The target was the probable 2-keto-3-deoxy-galactonate aldolase YagE from Enterobacterales.

Target sequence: MADLNKFRGVFPPVPTIFDTNGQLDTPGNGRLIDKLVDDGVDGMLILGSGGEFCHMPKEQRFEVAEFAVKHIAGRVPVLLGISSPSTQEVIEFGLHADKLGVDAVLVLNPYYALLNDDFIYHHFRTVAENICSPVILYNFPALTGQRYQR

Starting minibinder sequence: SPRPKYPLILIIEVEDMEEAREKVEEVLEEIEESPEDDFGVRDFEMIQFVDEDGELLADIEIDDDGNPEVYYND

Here is the predicted structure of the unmutated complex.
């Protein structure tokens, strides 16, 4: 059984800092992460904002995740956002997260709220079945039995 | 079909503690009513109720036997 206590507390979303050339500002991101650790946060959410990661090419999402996890170096728990409209892309990010050894991955409800509940449940179930990290679901549809399976 | 034993955690955003208490009761009722073999509320090891600032208002921890334990951060 995983230690669920590490998922309680303050997990601020950590913004990603880029230089004027659009490249990852490694010193700036490092200082921000170090400051948050010194401020006593209980953990960090990396790439948790849709407004942020929807503008990143896939390779840049890998770069940000890799830097952040390595720089945090286990000082606090890491939640990594792996959301994408594509289930296969979410799995690809999740398998990368498994190799990085994150504490959990965060999957937002798919961007297109027009999808029916069966597709949304299949999306999350398929992701969870194909990765090894704990999965955190955010804004999951209402928890009544009518939404999961009749 | 077999289910992986990896932890699933659900976060539900609520407005305040009053809504958190209402949603907790809804989830507890759903746990009582859900079949054990279906993907649903029993598949989550933890369900957190947070406000818009991400502050934890309540959580439900579900043990290996499917028994919920409620915590209110009041």
């Amino acid at each position: 059984m995983a230690d669920l206590n590490k998922f309680r507390g303050v997990f601020p979303p950590v913004p990603t800092i880029f230089d004027t050339n659009g490249q990852l500002d490694t010193p700036g991101n490092g200082r921000l992460i170090d400051k948050l650790v010194d401020d006593g946060v209980d953990g960090m959410l990396i790439l948790g904002s849709g407004g942020e990661f929807c503008h990143m090419p896939k390779e840049q999402r890998f770069e940000v995740a890799e830097f952040a996890v390595k720089h945090i170096a286990g000082r606090v728990p890491v939640l990594l956002g792996i959301s994408s409209p594509s289930t296969q892309e979410v799995i690809e990010f999740g398998l990368h997260a498994d190799k990085l050894g994150v504490d959990a991955v965060l999957v937002l409800n798919p961007y297109y709220a027009l999808l029916n509940d069966d597709f949304i449940y299949h999306h999350f179930r398929t992701v969870a079945e194909n990765i090894c990290s704990p999965v955190i679901l955010y804004n999951f549809p209402a928890l009544t039995g009518q939404r999961y399976q009749r | 079909s077999p289910r992986p034993k990896y932890p699933l955690i659900l976060i539900i955003e609520v407005e305040d503690m009053e809504e958190a208490r209402e949603k907790v009761e809804e989830v507890l009722e759903e746990i009582e009513e859900s079949p054990e073999d279906d993907f649903g509320v029993r598949d989550f090891e933890m369900i957190q109720f947070v406000d818009e600032d991400g502050e934890l208002l309540a959580d439900i921890e579900i043990d290996d036997d499917g028994n919920p334990e409620v915590y209110y951060n009041d």

All structures and binding effects described here were computed, and none was measured.

The first candidate carried V27->S + D59->E and was predicted to bind about as well as the starting design. On the binder's first helix, V27 had only grazed target L143, and serine made no lasting contact. On the third strand, the longer glutamate kept the aspartate's salt bridge to target R8, so either acid seemed able to serve. The binder settled differently, and its M46 left R8. The starting design remained the current lead.

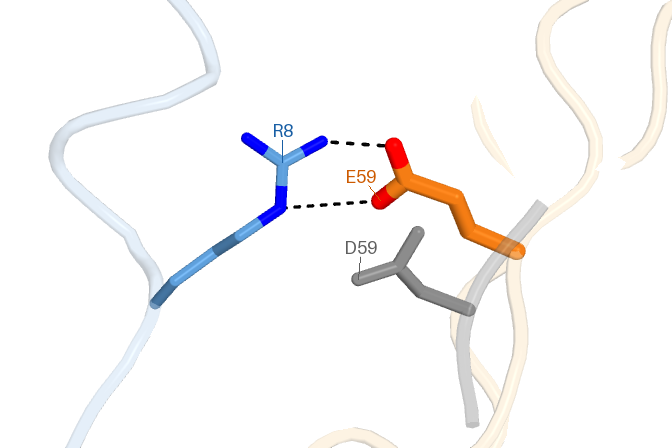
D59->E beside target R8, with the old side chain in gray, the new one in orange and the target in blue. The close-ups each come from a single predicted structure, whose polar contacts are dashed; the text follows the consensus of the predictions, so the two can differ.

Where L10->V + E45->L was made, predicted affinity was preserved. Binder L10, on the first strand, had touched target L137 and L143, while the shorter valine reached only L137. Loop position 45 lay against target L4 with either side chain. Elsewhere, binder I11 gained target V10, binder F44 traded target L137 for F140, and contacts near the binder's N-terminus were lost. The changes may have offset one another, and neither substitution was kept.

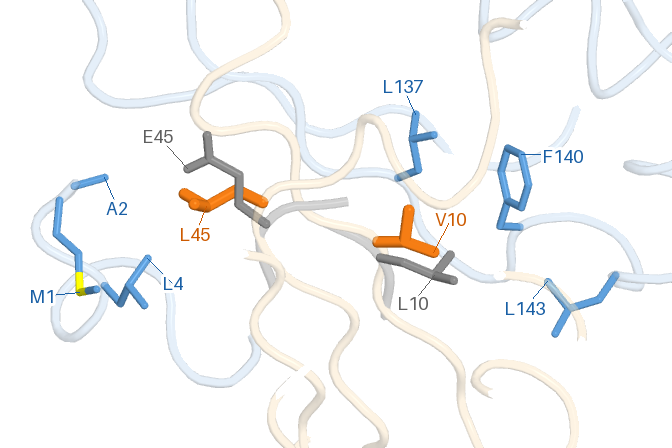
L10->V + E45->L with target M1, A2, L4, L137, F140 and L143.

S1->E left predicted affinity as it was. The binder's first residue had formed a hydrogen bond to target R125, and glutamate found no stable partner, although its charge might have suited that arginine. Chain ends are often mobile, which may explain why the bond mattered so little.

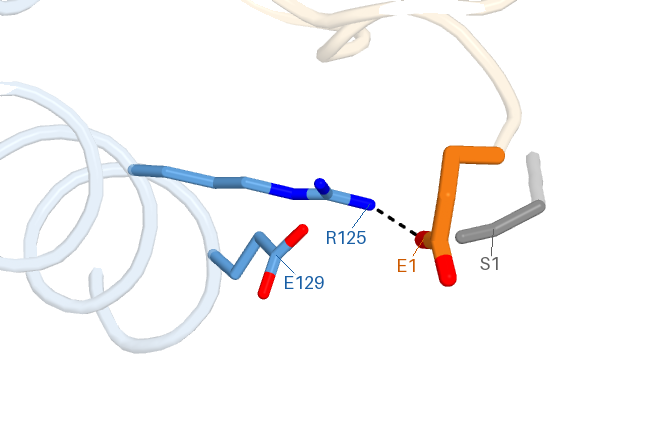
S1->E with target R125 and E129.

With Y6->K + L8->M, predicted binding moved upward. In the binder's N-terminal loop, Y6 had rested only on target C132. Lysine lay along target A128 and I131 through V135, and hydrogen-bonded to the backbones of A128 and I131. Its long hydrocarbon stem and terminal amine suit a surface with exposed carbonyl oxygens. On the first strand, M8 kept leucine's contact with target V135 and added F124 and A128. This candidate could not separate the two contributions, and both entered the new lead.

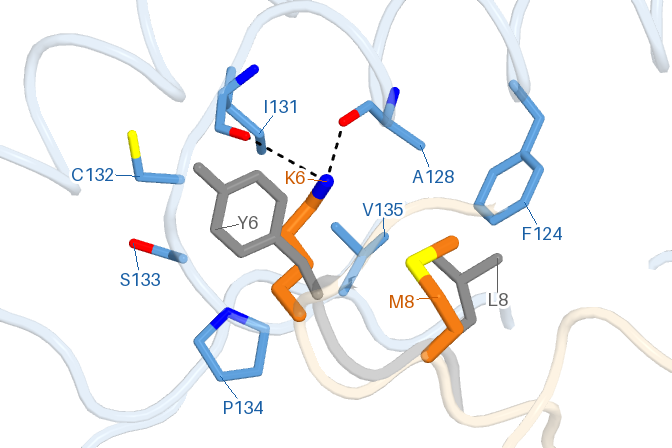
Y6->K + L8->M with target F124, A128, I131, C132, S133, P134 and V135.

When E45->D was applied, the modelled interaction strengthened. In the current lead this binder loop residue only brushed target L4, whereas the shorter aspartate sat against it more fully. An acid is not an obvious partner for leucine, so this contact explained little, and an effect on the loop's shape was possible. D45 was carried forward.

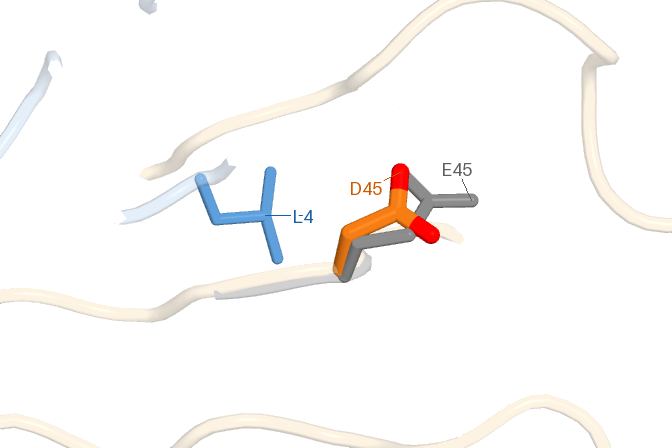
E45->D beside target L4.

The E13->A + L56->K candidate lost predicted strength against the current lead. Binder E13, on the first strand, had hydrogen-bonded to target Y138 and N139, while alanine kept only a nonpolar contact with Y138. Binder loop residue L56 had leaned on target R8, but lysine made no lasting contact, perhaps because like charges repel. The binder also moved on the target. Either substitution could have caused the decline, and both were dropped.

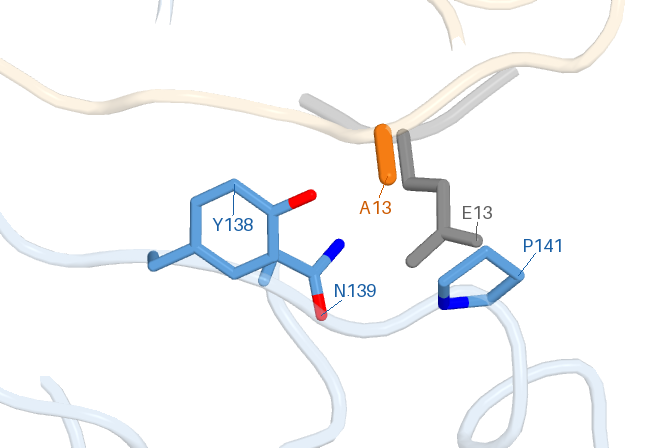
E13->A with target Y138, N139 and P141.

With M46->Y, the binder was predicted to bind less well. From the second strand, methionine had nestled against target L4 and R8, and tyrosine held neither. The binder repositioned, with its M8 slipping off target V135 and its L10 off target F140. A flexible, unbranched side chain probably fitted here better than a broad, rigid ring, and M46 stayed.

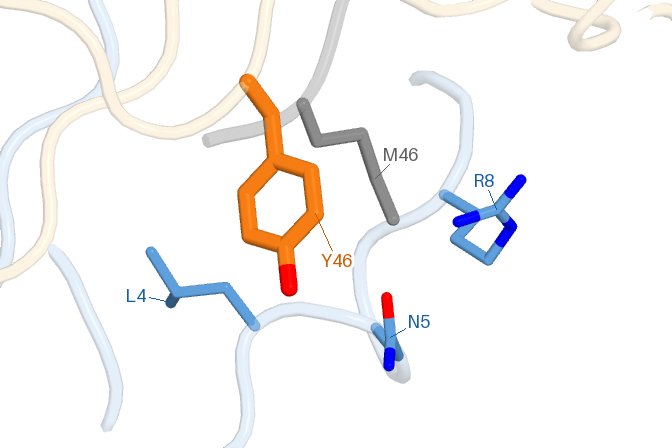
M46->Y with target L4, N5 and R8.

Where Q48->V + E61->W was made, computed affinity slipped. Valine on the binder's second strand could not replace glutamine's hydrogen bond to the backbone of target F7. On the third strand, tryptophan kept contact with target L4 but gave up glutamate's salt bridge to R8. As the binder shifted, its M46 and L56 also left R8. The lost polar bonds and the bulky ring were all plausible causes, and the lead was unchanged.

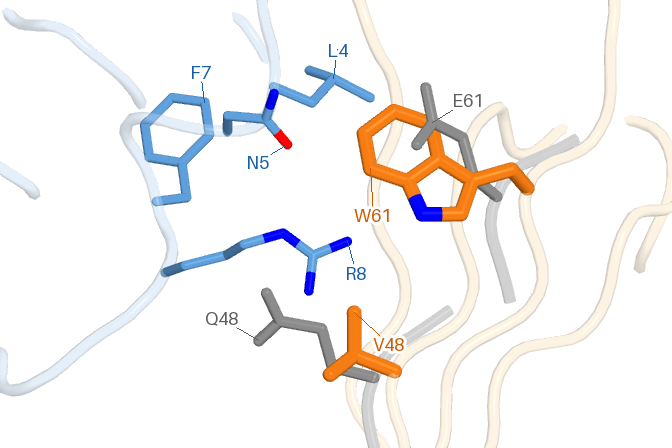
Q48->V + E61->W with target L4, N5, F7 and R8.

E30->Q + F39->L made no real difference to predicted affinity. Binder helix position 30 went from no lasting contact to a light touch on target T144. The loop residue F39 had lain against target Y121 and R125, which the smaller leucine only skimmed. A new salt bridge between binder D43 and target R125 may have compensated. Neither substitution was adopted.

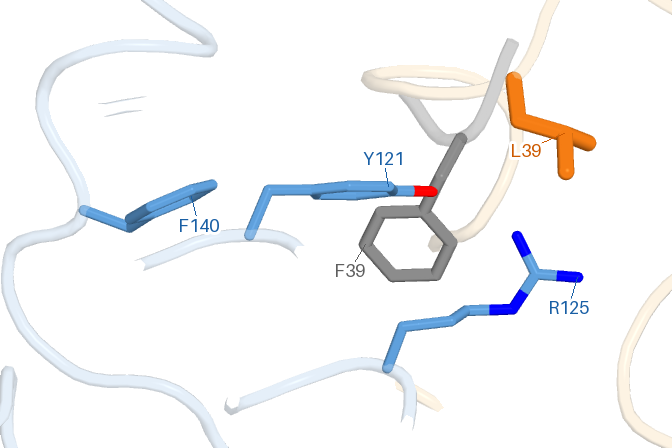
F39->L with target Y121, R125 and F140.

For E33->Q + E61->D, predicted binding moved neither up nor down. Binder helix position 33 had no stable partner before or after. Aspartate at 61 kept the salt bridge to target R8 but no longer reached L4, and binder P7 lost target A2. The shorter acid appeared to be tolerated, and the current lead stood.

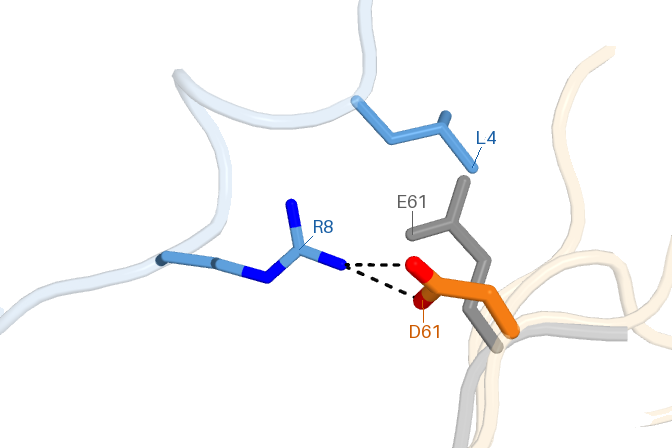
E61->D with target L4 and R8.

When P4->M was applied, predicted binding strengthened greatly. Proline in the binder's N-terminal loop had made no lasting contact, whereas methionine reached the target helix at A128 and E129. It probably covered the small alanine and the hydrocarbon part of the glutamate, extending the patch that binder K6 already occupied. Removing proline may also have freed the backbone. Although binder P7 lost target A2, this candidate became the current lead.

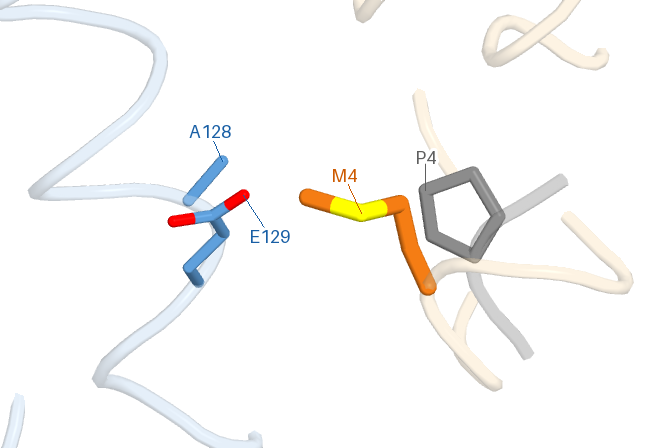
P4->M with target A128 and E129.

The M8->L candidate made a weaker modelled interaction than the current lead. Methionine had spanned target A128 and V135, while the restored leucine touched F124 and V135 and missed A128. The binder moved, its K6 losing target V135 and its L10 losing target F140. This single reversal showed that methionine was favored in this background, perhaps because its unbranched chain reached A128 without disturbing its neighbors. M8 was retained.

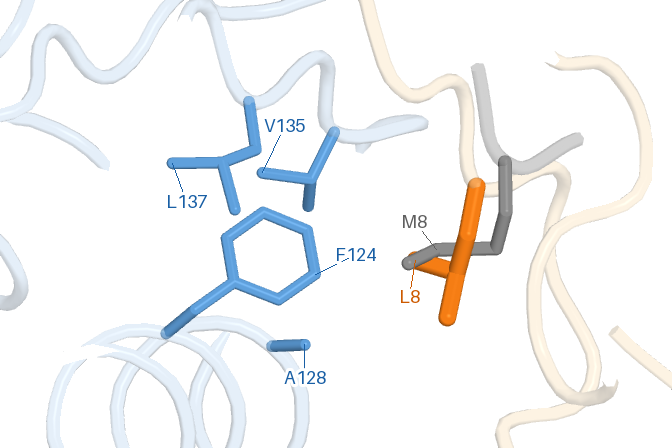
M8->L with target F124, A128, V135 and L137.

With E30->N + E61->L, the binder was expected to bind equally well. In the current lead, binder E30 touched target L143 and hydrogen-bonded to the backbone of T144. Asparagine kept that bond and lay against T144 and G145. Leucine at 61 surrendered the salt bridge to target R8 and only grazed L4 and R8. Binder L10, F39 and F44 left target F140 as new contacts formed around L143 and T144. The salt bridge looked dispensable, though those gains could have masked a cost. The pair was not kept.

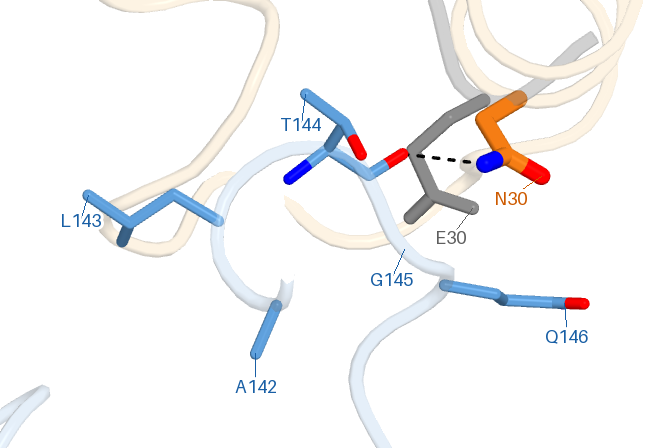
E30->N with target A142, L143, T144, G145 and Q146.

Where D63->E was made, computed affinity held steady. Aspartate on the binder's third strand had scarcely reached target M1, and glutamate made no lasting contact. The position seemed too peripheral for the acid's length to matter, and D63 stayed.

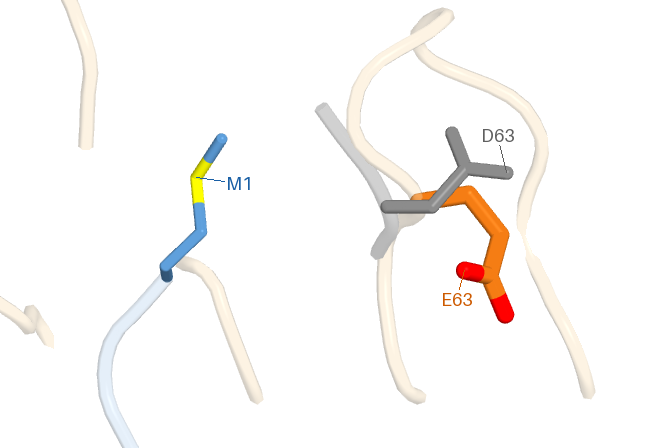
D63->E near target M1.

K6->I sharply weakened predicted affinity. Isoleucine touched target A128 and C132 but had no amine to replace lysine's hydrogen bonds to the backbones of A128 and I131. The binder shifted, its M4 lost target A128 and E129, and its M8 lost target V135. Lysine thus appeared to anchor the whole N-terminal segment, and it was retained.

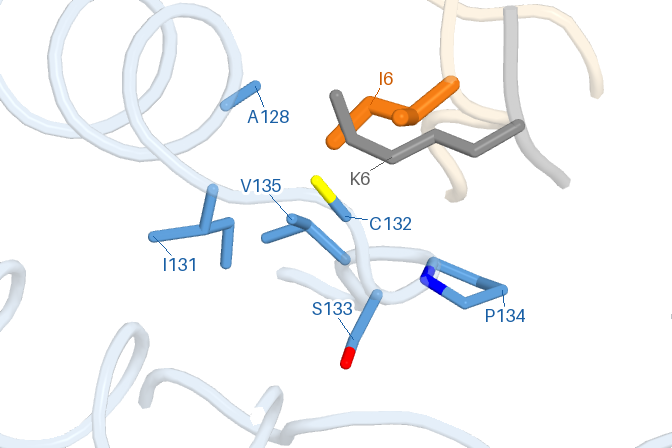
K6->I with target A128, I131, C132, S133, P134 and V135.

For E30->Q on its own, predicted binding showed no clear movement. The binder's glutamine merely brushed target A142, giving up glutamate's contact with L143 and its hydrogen bond to the T144 backbone. Those interactions apparently contributed little, and the lead did not change.

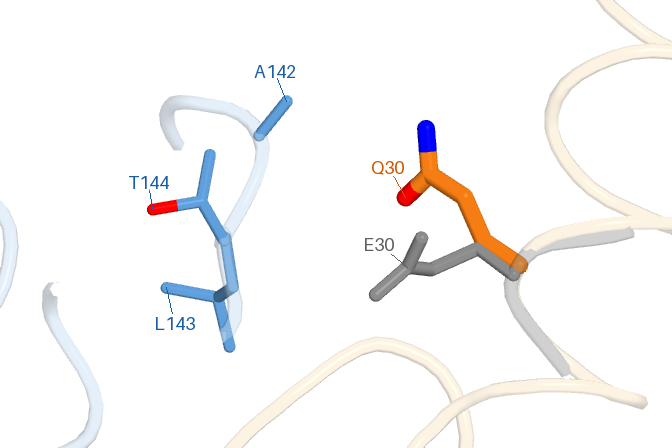
E30->Q with target A142, L143 and T144.

When E30->M was applied, modelled binding persisted unchanged. Methionine lay against target L143, T144 and R147 without the hydrogen bond, while binder L10 and F44 lost target F140. Acid, amide and nonpolar side chains had now all fared alike at this helix position, which suggested a permissive site. E30 remained.

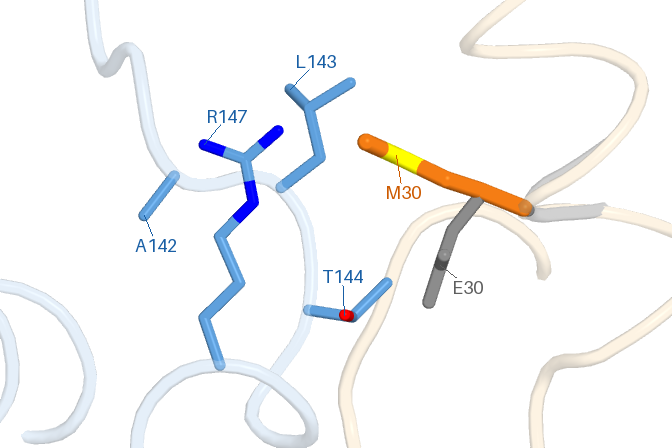
E30->M with target A142, L143, T144 and R147.

The P7->I + E61->L candidate gained predicted strength over the current lead. Isoleucine kept proline's contact with target P134 and its backbone hydrogen bonding with V135, and also reached target A2, L4 and F7, a nonpolar cluster suited to a branched hydrocarbon. Leucine at binder position 61 exchanged the R8 salt bridge for contact with the same L4. Since E61->L had been part of a neutral pair earlier, I7 was the likelier source of the gain, but it was not tested alone. Both were carried forward.

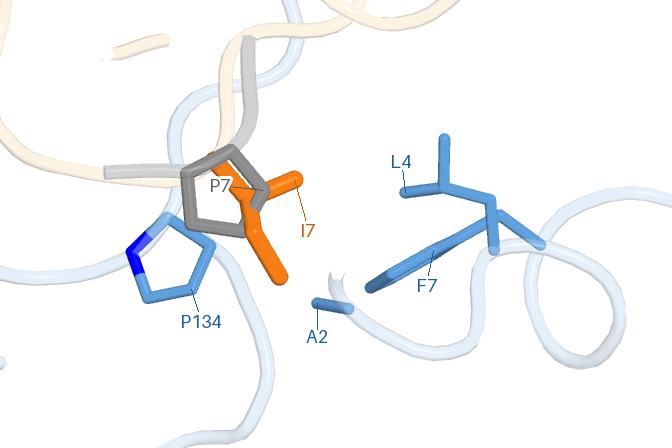
P7->I with target A2, L4, F7 and P134.

With I7->R, the binder was predicted to bind far more weakly. Arginine preserved the contact with target P134 and the backbone pairing with V135 but lost A2, L4 and F7. The binder was displaced, pulling its M4 off target A128 and E129 and breaking its K6 hydrogen bond to A128. A long, charged side chain probably could not be accommodated in the nonpolar cluster, and I7 stayed.

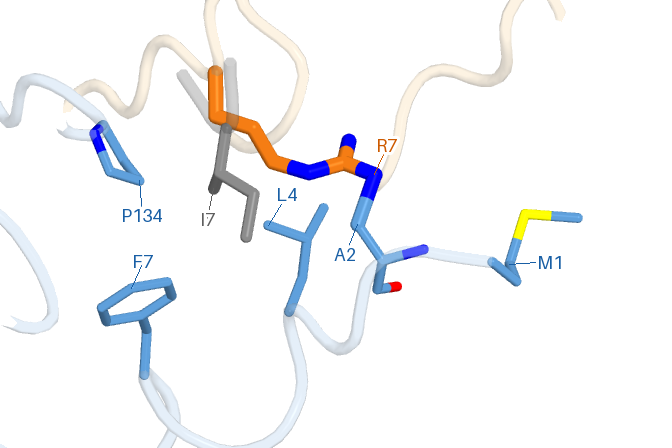
I7->R with target M1, A2, L4, F7 and P134.

The best design overall carried P4->M + Y6->K + P7->I + L8->M + E45->D + E61->L. It was predicted to bind far better than the starting design, with a confidently modelled interface.

Final sequence: SPRMKKIMILIIEVEDMEEAREKVEEVLEEIEESPEDDFGVRDFDMIQFVDEDGELLADILIDDDGNPEVYYND

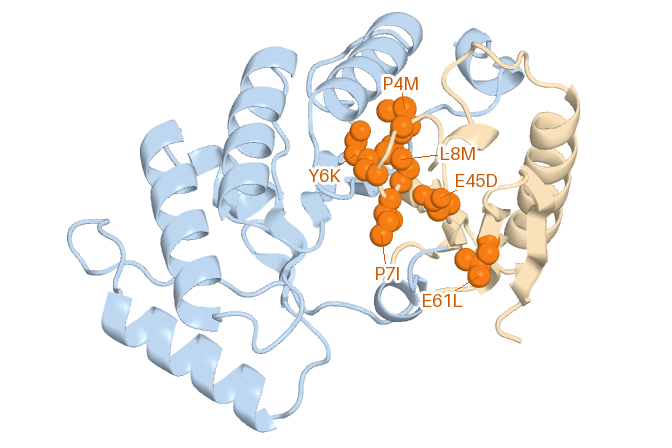
The final complex, with the target in pale blue, the binder in pale orange and side chains that differ from the start as orange spheres.

The predictions favored a binder that paired its backbone with the target's strand, with binder positions 7, 9 and 11 hydrogen-bonding to target V135, L137 and N139. Nonpolar I9, L10 and I11 lined this pairing, although I9 and I11 were never varied. The clearest side-chain preferences lay just before them: methionine at 4 over target A128 and E129, lysine at 6 for the backbone of A128 and I131, isoleucine at 7 against A2, L4, F7 and P134, and methionine at 8 between A128 and V135.

Around target L4 and R8, the models favored flexible methionine at binder position 46 and aspartate over glutamate at 45, and they accepted leucine at 61 with D59 still supplying a salt bridge. Binder E13, Q48 and L56 seemed worth preserving, though each was replaced only as part of a pair. Positions 1, 30, 33 and 63 tolerated the changes tried. The substitutions to avoid, by these predictions, were above all isoleucine at 6 and arginine at 7, followed by leucine at 8 and tyrosine at 46, each of which cost local contacts and moved the binder on the target.